# Substitutions in a minibinder against UPF0225 protein GJA_15

The target is UPF0225 protein GJA_15, from Pseudomonadota.

Target sequence: MSTKTLPAACPCGGPAYASCCGPYVSGAAIAPTAETLMRSRYTAYTLRNETYLRTTWHPSTCPPDALFADEETVHWLGLEVKSALRLRQRKAESADQPEEINRDSVEFVARYKVNGRAQRLHEVSRFVREMGDGGLRWFYLDGSFPE

Starting binder sequence: QRRISLEELKRKAKNFPGLVEEIRREYGERASSVTFSEALEVAKKRYGAFMYVRFKRLLRRLLQ

Backbone model:
Amino acid sequence: MSTKTLPAACPCGGPAYASCCGPYVSGAAIAPTAETLMRSRYTAYTLRNETYLRTTWHPSTCPPDALFADEETVHWLGLEVKSALRLRQRKAESADQPEEINRDSVEFVARYKVNGRAQRLHEVSRFVREMGDGGLRWFYLDGSFPE
Amino acid sequence: QRRISLEELKRKAKNFPGLVEEIRREYGERASSVTFSEALEVAKKRYGAFMYVRFKRLLRRLLQ
Repeated sequence: MSTKTLPAACPCGGPAYASCCGPYVSGAAIAPTAETLMRSRYTAYTLRNETYLRTTWHPSTCPPDALFADEETVHWLGLEVKSALRLRQRKAESADQPEEINRDSVEFVARYKVNGRAQRLHEVSRFVREMGDGGLRWFYLDGSFPE
Repeated sequence: QRRISLEELKRKAKNFPGLVEEIRREYGERASSVTFSEALEVAKKRYGAFMYVRFKRLLRRLLQ
């Protein structure tokens, strides 16, 4: 039904939850980068935290559908973030291109288990930074699935 | 591929009330049915990776 306890280790593969995704998922802090947001959203999926997922989803793309159902069980096994290309893009940014500093992409692979079978989910997620609750903040837009 | 009427999909996919609306946005407001592949492409595009996993499981059950 719901998460009854918070994990000690962060589901995203970072350090302890309380010092990794916890401050963002709880709302105590705003994720400072697209990658941090992506990791915290993965963690929120593992914790079934719909509120965090919706508040960090861009309004233009946020689905109206319930993000979780009690009868569905997906066991998330881990996350690998692939970020080398984004680093080069940020270094190449200039002051004359403000939308480039307010847009980013994060490529990741998440592994999960359903009905005893392990599977992979590979997405390149797009993010934008816009004025929202609490100031300028990153939002998830949508994703594409590399072949 | 088997086609699914949008009315049947809406009735059987109660946890995805926005799916039919997104299919109509993609394939036209007068669309009455879609294939499994067409519904999956909408889910990929609109819901992102994590919701897609849930939707794919639903569609497999509907097509058994």

All structures and binding outcomes here are computed predictions, and none has been measured in an experiment.

## Round 1: A49K

The A49K variant is predicted to bind the target less tightly than the starting design, which remains the reference, meaning the best design so far. Binder Ala49, in helix 4, sits against target Leu121, Glu123 and Phe145 and makes a backbone hydrogen bond to Glu123. With lysine there, the binder has no reliable placement on the target. A nearby glutamate might seem to invite a positive charge, but the space probably cannot hold so long a side chain.

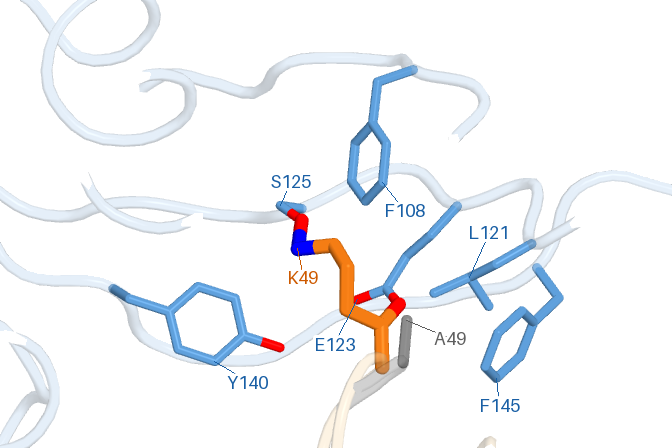
A49K is shown near target Leu121, Glu123 and Phe145, with the old side chain gray, the new one orange and target residues blue. Dashes in these pictures mark polar contacts in a single prediction; the text follows the consensus of the predictions, so the two can differ.

## Round 2: G48E, M51V and V53M

What G48E, M51V and V53M produce together is weaker predicted binding, so they are dropped. In the reference, the binder's loop residue Gly48 grazes target Glu123, Tyr140 and Phe145, while binder Met51 and Val53 rest on target Leu67 and on Tyr112 and Leu121, respectively. The variant's position on the target is uncertain. A new acid near target Glu123 could be repelled, but the three effects cannot be separated.

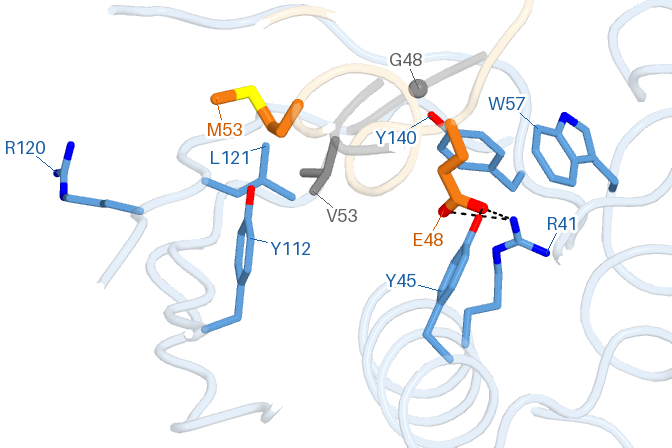
G48E and V53M are shown with target Tyr112, Leu121 and Tyr140.

## Round 3: A49L

If A49L is tested, it is expected to come out behind the reference, so alanine stays. Leucine could in principle extend alanine's hydrophobic contact with target Leu121 and Phe145, yet no convincing complex emerges. Since both a charged and a nonpolar replacement lose ground at binder position 49, size is the likelier problem.

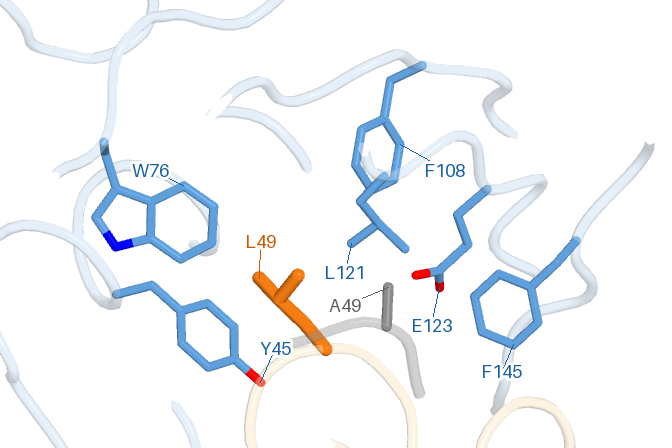
A49L is shown among target Phe108, Leu121, Glu123 and Phe145.

## Round 4: R46K

For the R46K variant, the predicted strength of binding grows, and it becomes the reference. This binder loop position only brushes target Thr61, whether it holds arginine or lysine, and the positive charge is preserved. Elsewhere, binder Leu19 gains a backbone hydrogen bond to target Asp65, while binder Pro17 eases away from that residue. The contacts of position 46 itself do not explain the gain.

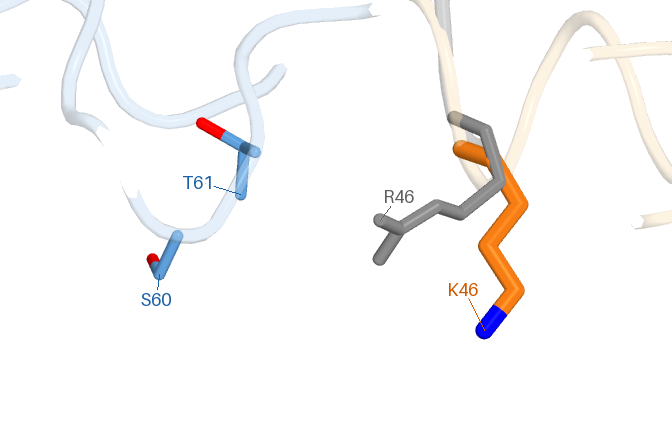
R46K is shown beside target Ser60 and Thr61.

## Round 5: E7R, A49F and V53R

When E7R, A49F and V53R are applied, binding is predicted to weaken greatly, and the reference stands. Binder Glu7, in helix 1, has no lasting contact with the target, but binder Ala49 and Val53 both lie against target Leu121. The variant cannot be placed with confidence. Phenylalanine probably crowds position 49, and arginine brings charge to a nonpolar contact, though neither is examined alone.

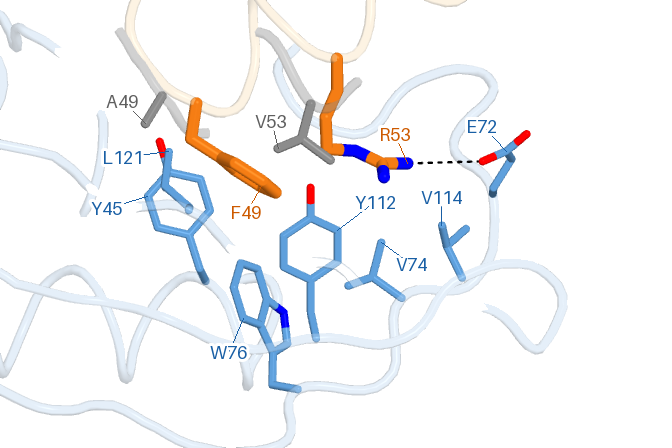
A49F and V53R are shown with target Trp76, Tyr112 and Leu121.

## Round 6: V53A and R54W

The variant carrying V53A and R54W is predicted to bind far less tightly than the reference and is set aside. Binder Arg54, in helix 4, hydrogen bonds to the backbone of target Leu67, lies along Leu67, Phe68 and Glu72, and forms a salt bridge with Glu72. Tryptophan cannot supply that charge, and alanine at binder position 53 offers less surface to target Tyr112 and Leu121. Either loss could explain why no dependable bound arrangement appears.

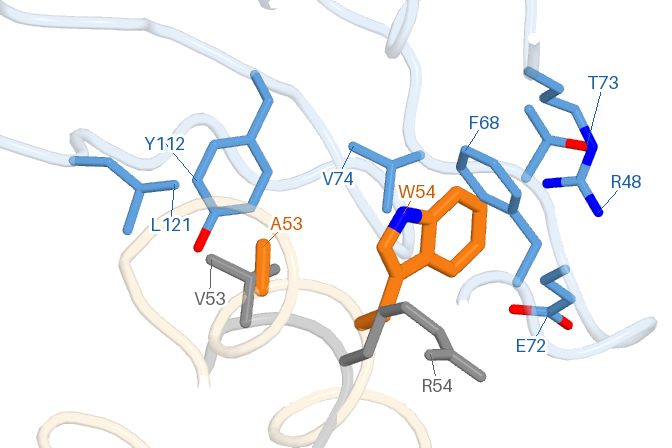
R54W and V53A are shown with target Phe68, Glu72, Tyr112 and Leu121.

## Round 7: P17R and A31S

What P17R and A31S produce is tighter predicted binding, and both are carried forward. Binder Pro17, in helix 2, only skims target Asp65, whereas Arg17 makes a backbone hydrogen bond to it. Proline lacks an amide hydrogen, so its removal may matter more than arginine's charge. Binder loop position 31 has no steady target contact before or after, though an indirect contribution cannot be excluded. Binder Asn15 loses its contact with target Ala69.

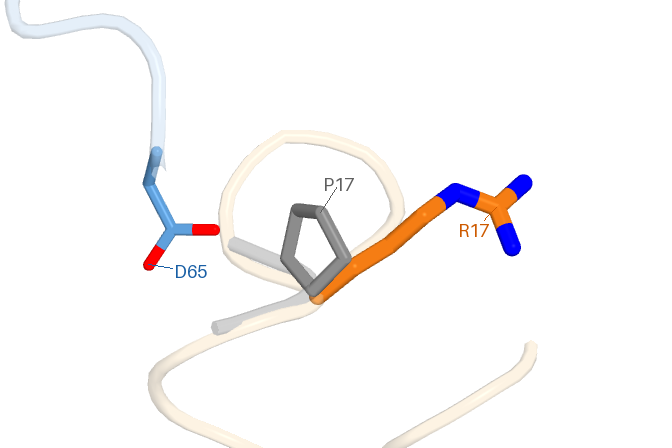
P17R is shown next to target Asp65.

## Round 8: Y52F

If Y52F is tested, it is expected to come out about level with the reference, which keeps its tyrosine. Binder Tyr52, in helix 4, leans on target Phe145. Phenylalanine preserves that contact and also reaches target Leu121. The aromatic ring appears sufficient here, with the hydroxyl adding little at this stage.

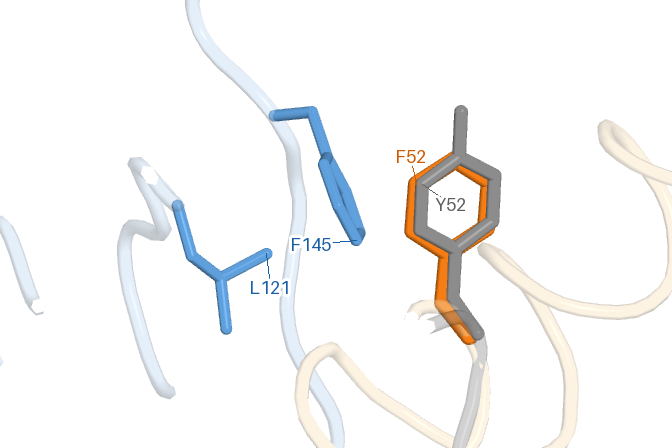
Y52F is shown with target Leu121 and Phe145.

## Round 9: F16N and F50R

For the variant with F16N and F50R, the predicted strength of binding shrinks sharply, and neither is kept. Binder Phe16 lies in a loop with only glancing contact to target Asp65 and Glu72. Binder Phe50, in helix 4, nestles among target Tyr42, Tyr45, Trp76, Phe108 and Leu121. The variant has no well-defined binding position. Burying a charge in this largely aromatic pocket is the likelier cause, although F16N may share the blame.

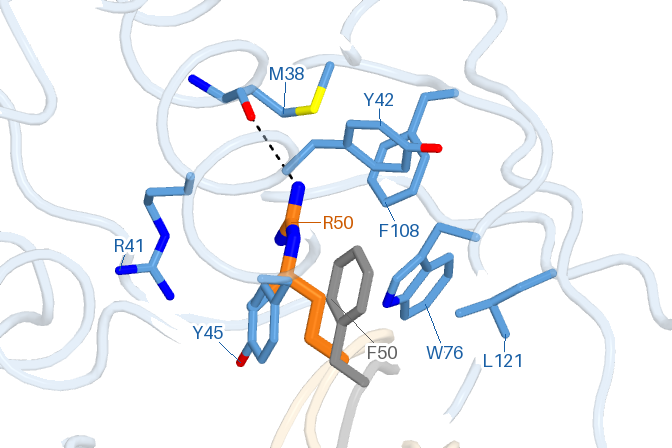
F50R is shown among target Tyr42, Tyr45, Trp76, Phe108 and Leu121.

## Round 10: F50Y

When F50Y is applied, binding is predicted to strengthen, giving a new reference. Binder Tyr50 retains target Tyr45, Trp76 and Leu121 as partners but gives up Tyr42 and Phe108. Meanwhile binder Lys44 gains a hydrogen bond to the backbone of target Phe145, and binder Arg54 leaves target Phe68. No hydrogen bond to the target is seen for the new hydroxyl, so the benefit may come from a small change in how the binder sits.

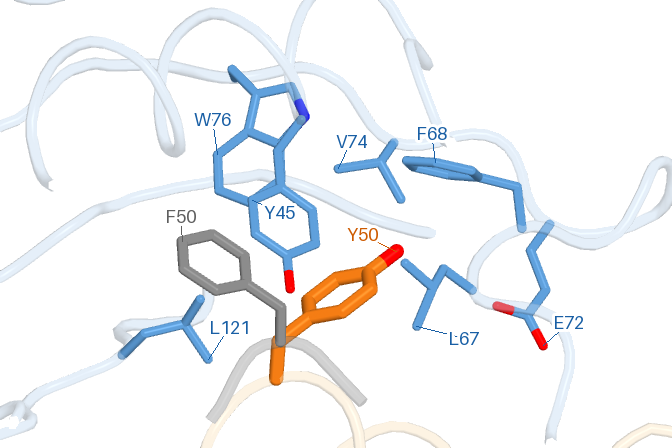
F50Y is shown with target Tyr45, Trp76 and Leu121.

## Round 11: S37E and Y50F

The variant carrying S37E and Y50F is predicted to bind less tightly than the reference and is discarded. Binder position 37, in helix 3, makes no stable target contact with either side chain. Binder Phe50 regains target Tyr42 and Phe108, binder Arg54 returns to target Phe68, and binder Lys44 loses its hydrogen bond. This reverses round 10, suggesting that the loss of tyrosine accounts for the decline, even though phenylalanine touches more of the pocket.

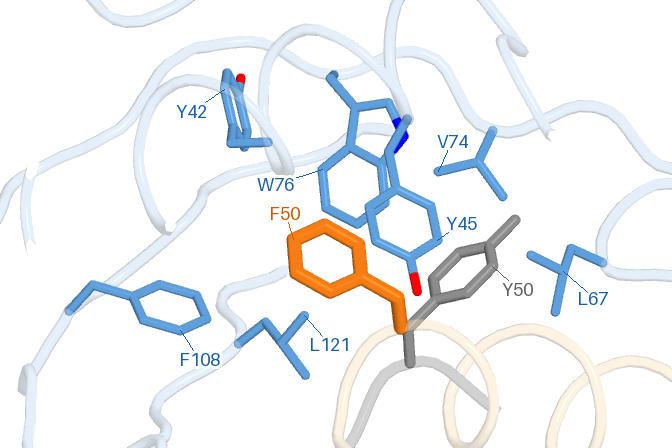
Y50F is shown with target Tyr42, Tyr45, Trp76 and Phe108.

## Round 12: R17A, E29K and Y50F

What R17A, E29K and Y50F produce is weaker predicted binding, leaving the reference unchanged. Binder Ala17 keeps the backbone hydrogen bond to target Asp65, so that bond does not need arginine. Binder position 29, in helix 2, has no regular target partner in either form. Binder Phe50 now lacks the contact with target Leu121, and the hydrogen bond from binder Lys44 disappears again. Y50F is the natural suspect, given round 10.

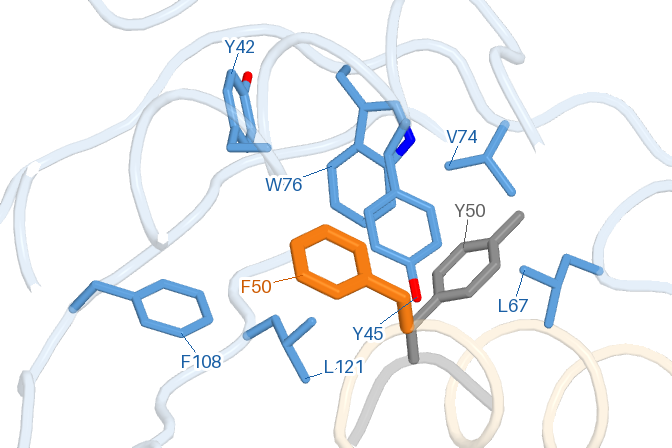
Y50F is shown near target Tyr45, Trp76, Phe108 and Leu121.

## Round 13: R54M

If R54M is tested, it is expected to come out far behind the reference, so arginine stays. Binder Arg54 hydrogen bonds to the backbone of target Ala66 and Leu67 and pairs with the charge of Glu72. Methionine does neither and merely grazes target Val74. Hydrogen bonds from binder Asn15 to target Glu71 and from binder Lys44 to target Phe145 also vanish. This acidic target loop appears to favor a positively charged hydrogen bond donor.

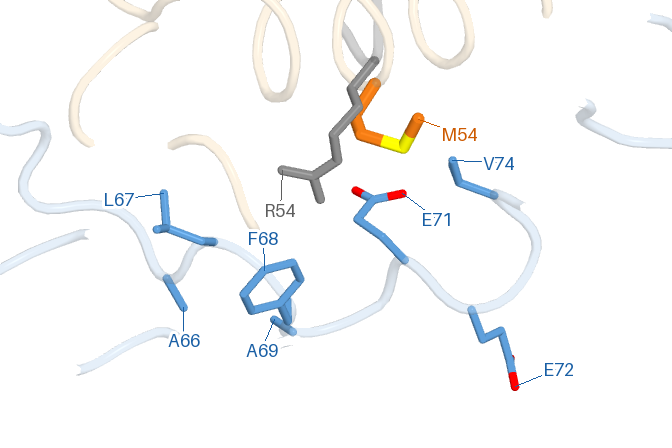
R54M is shown with target Ala66, Leu67, Glu72 and Val74.

## Round 14: R17A, M51Y and V53L

For the variant with R17A, M51Y and V53L, the predicted strength of binding grows, and all three enter the reference. Where binder Met51 lay against target Leu67, Tyr51 rests on target Pro63 and hydrogen bonds to Asp65, a pairing suited to a ring with a polar tip. Binder Leu53 settles onto target Leu121, which the shorter valine was by now only skimming. Binder Ala17 preserves the backbone bond to target Asp65.

The neighbors adjust too. Binder Tyr47 gains contact with target Thr61 and Cys62, and binder Tyr50 with target Tyr112, while binder Asn15, Leu19 and Lys44 lose hydrogen bonds. The helix 4 changes plausibly improve the fit, but no single substitution can be credited.

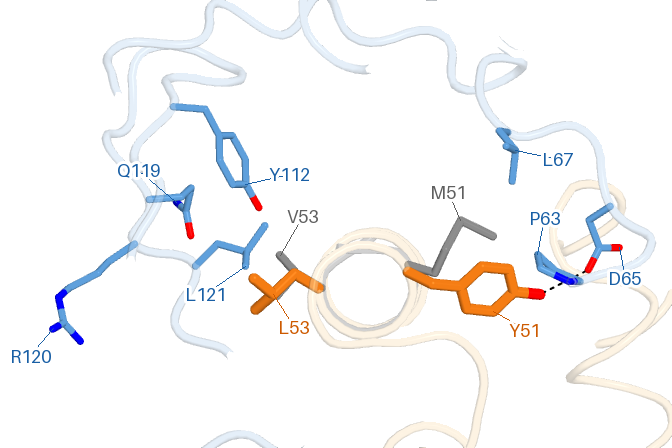
M51Y and V53L are shown with target Pro63, Asp65, Leu67 and Leu121.

## Round 15: R57Q

When R57Q is applied, binding is predicted to weaken greatly, and the substitution is dropped. Binder Arg57, in helix 4, forms a salt bridge with target Glu72 and lies against Val114. The shorter, neutral glutamine makes only faint contact with target Glu72, Val114 and Asn115, and binder Tyr50 loses touch with target Tyr112. Both charge and reach probably matter here.

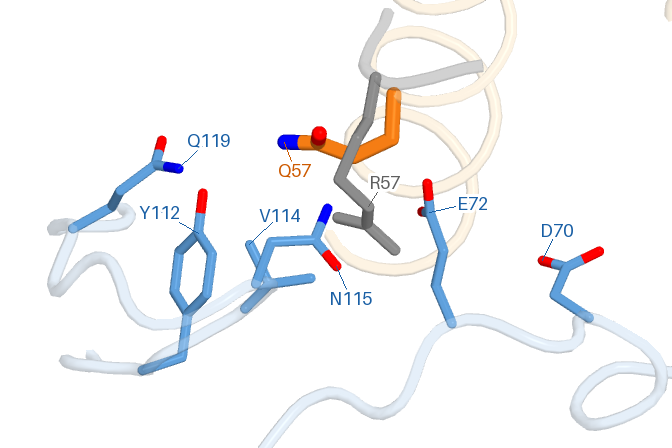
R57Q is shown with target Glu72, Val114 and Asn115.

## Round 16: N15Y, G48N and Y50M

The variant carrying N15Y, G48N and Y50M is predicted to bind far less tightly than the reference and is not retained. Binder position 15 still contacts target Ala69, and binder Asn48 presses on target Tyr140, which glycine only brushed. Binder Met50, however, keeps just Trp76 of tyrosine's target partners, losing Tyr45, Tyr112 and Leu121. Binder Tyr47 also leaves target Thr61 and Cys62, and binder Tyr51 loses its bond to target Asp65. Poorer pocket filling and the loss of a flexible glycine could both contribute.

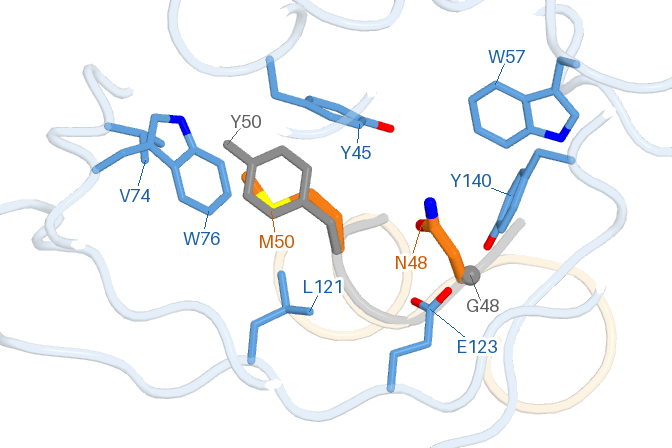
Y50M and G48N are shown with target Tyr45, Trp76, Leu121 and Tyr140.

## Round 17: K44W

What K44W produces is much weaker predicted binding, so lysine is kept. Binder Lys44, in helix 3, lies against target Phe145 near the target's C terminus. Tryptophan might look like a good partner for that ring, but the variant yields no trustworthy complex. A slim, flexible side chain may fit where a rigid indole cannot, or the positive charge may matter.

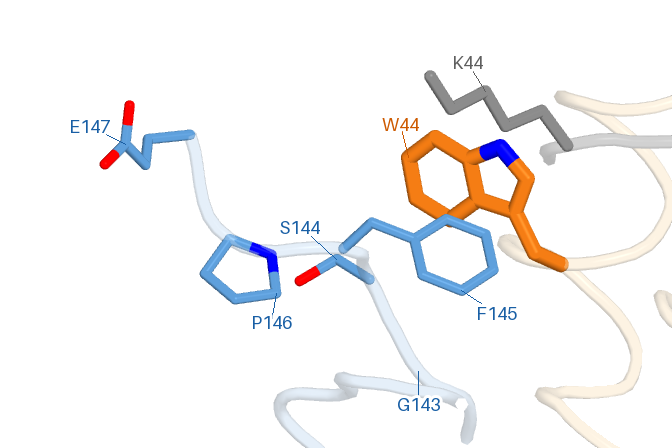
K44W is shown beside target Phe145, Pro146 and Glu147.

## Round 18: Y50M

If Y50M is tested alone, it is expected to come out behind the reference, which therefore stands. Binder Met50 holds on to target Trp76, Tyr112 and Leu121 but loses Tyr45, and a new hydrogen bond from binder Arg57 to target Tyr112 does not compensate. A flexible chain probably matches this aromatic pocket less well than tyrosine's ring. The decline is smaller than in round 16, suggesting that N15Y, G48N or both added harm there.

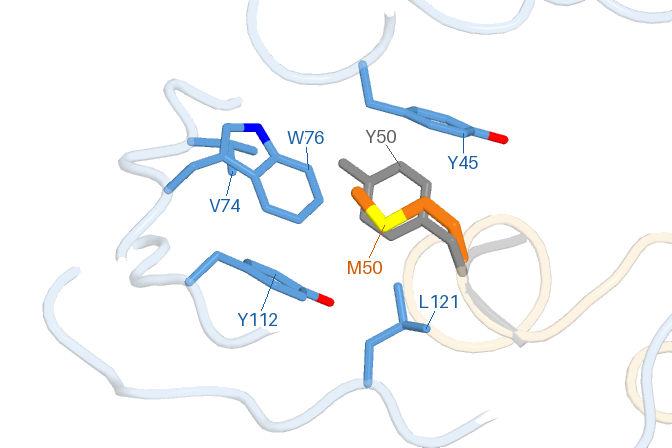
Y50M is shown with target Tyr45, Trp76, Tyr112 and Leu121.

## Round 19: F16R, A17Q and R61K

For the variant with F16R, A17Q and R61K, the predicted strength of binding shrinks sharply, and none is adopted. Binder position 16 remains at the fringe of the interface, binder Gln17 keeps the backbone bond to target Asp65, and binder Lys61, in helix 4, keeps the salt bridge with target Glu72.

Farther away, binder Tyr50, Tyr52 and Arg57 lose their packing against target Tyr112, Glu147 and Val114, respectively. In return, binder Leu19 gains a backbone bond to target Asp65, and binder Arg54 a salt bridge with target Glu72. These mixed changes do not clearly explain so large a loss.

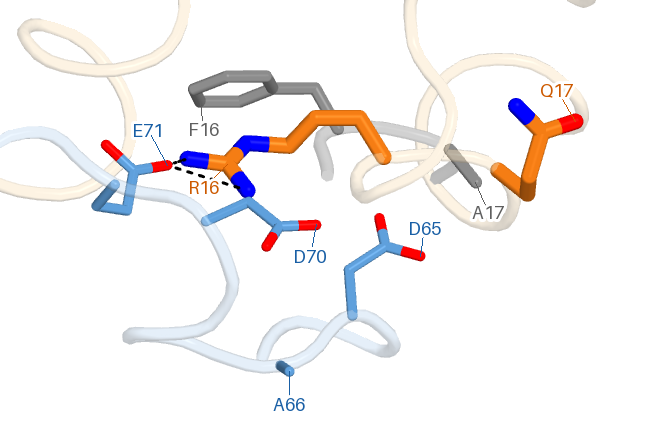
F16R and A17Q are shown with target Asp65, Ala66 and Asp70.

## What the target wants from a binder

The best design is the reference from round 14, predicted to bind far better than the start and modelled with a confident interface. Its net substitutions are P17A, A31S, R46K, F50Y, M51Y and V53L.

Final binder sequence: QRRISLEELKRKAKNFAGLVEEIRREYGERSSSVTFSEALEVAKKKYGAYYYLRFKRLLRRLLQ

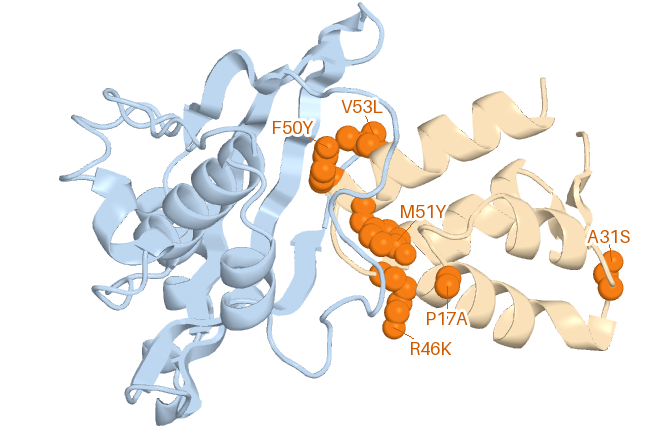
The whole final complex is shown with the target pale blue, the binder pale orange and side chains that differ from the start as orange spheres.

The predictions favor an interface built on binder helix 4. Position 49 is best left as a small alanine against target Leu121, Glu123 and Phe145. At binder position 50, tyrosine outperforms phenylalanine and methionine in the pocket around target Tyr45 and Trp76. Binder Tyr51 and Leu53 are favored as part of a combined change, while position 52 accepts either tyrosine or phenylalanine.

Around this core, the predictions favor charge and hydrogen bond donors facing the target's acidic loop. In the final design, binder Arg54 pairs with target Asp70, and binder Arg57 and Arg61 with target Glu72. Binder Ala17 and Gly18 make backbone bonds to target Asp65, which proline at position 17 does not do. Near the target's C terminus, binder Lys44 rests on target Phe145, while binder Tyr52 and Lys56 engage target Glu147.

On the binder, the predictions argue against bulk at position 49, tryptophan at 44, neutral replacements for Arg54 or Arg57, and loss of the aromatic ring at 50.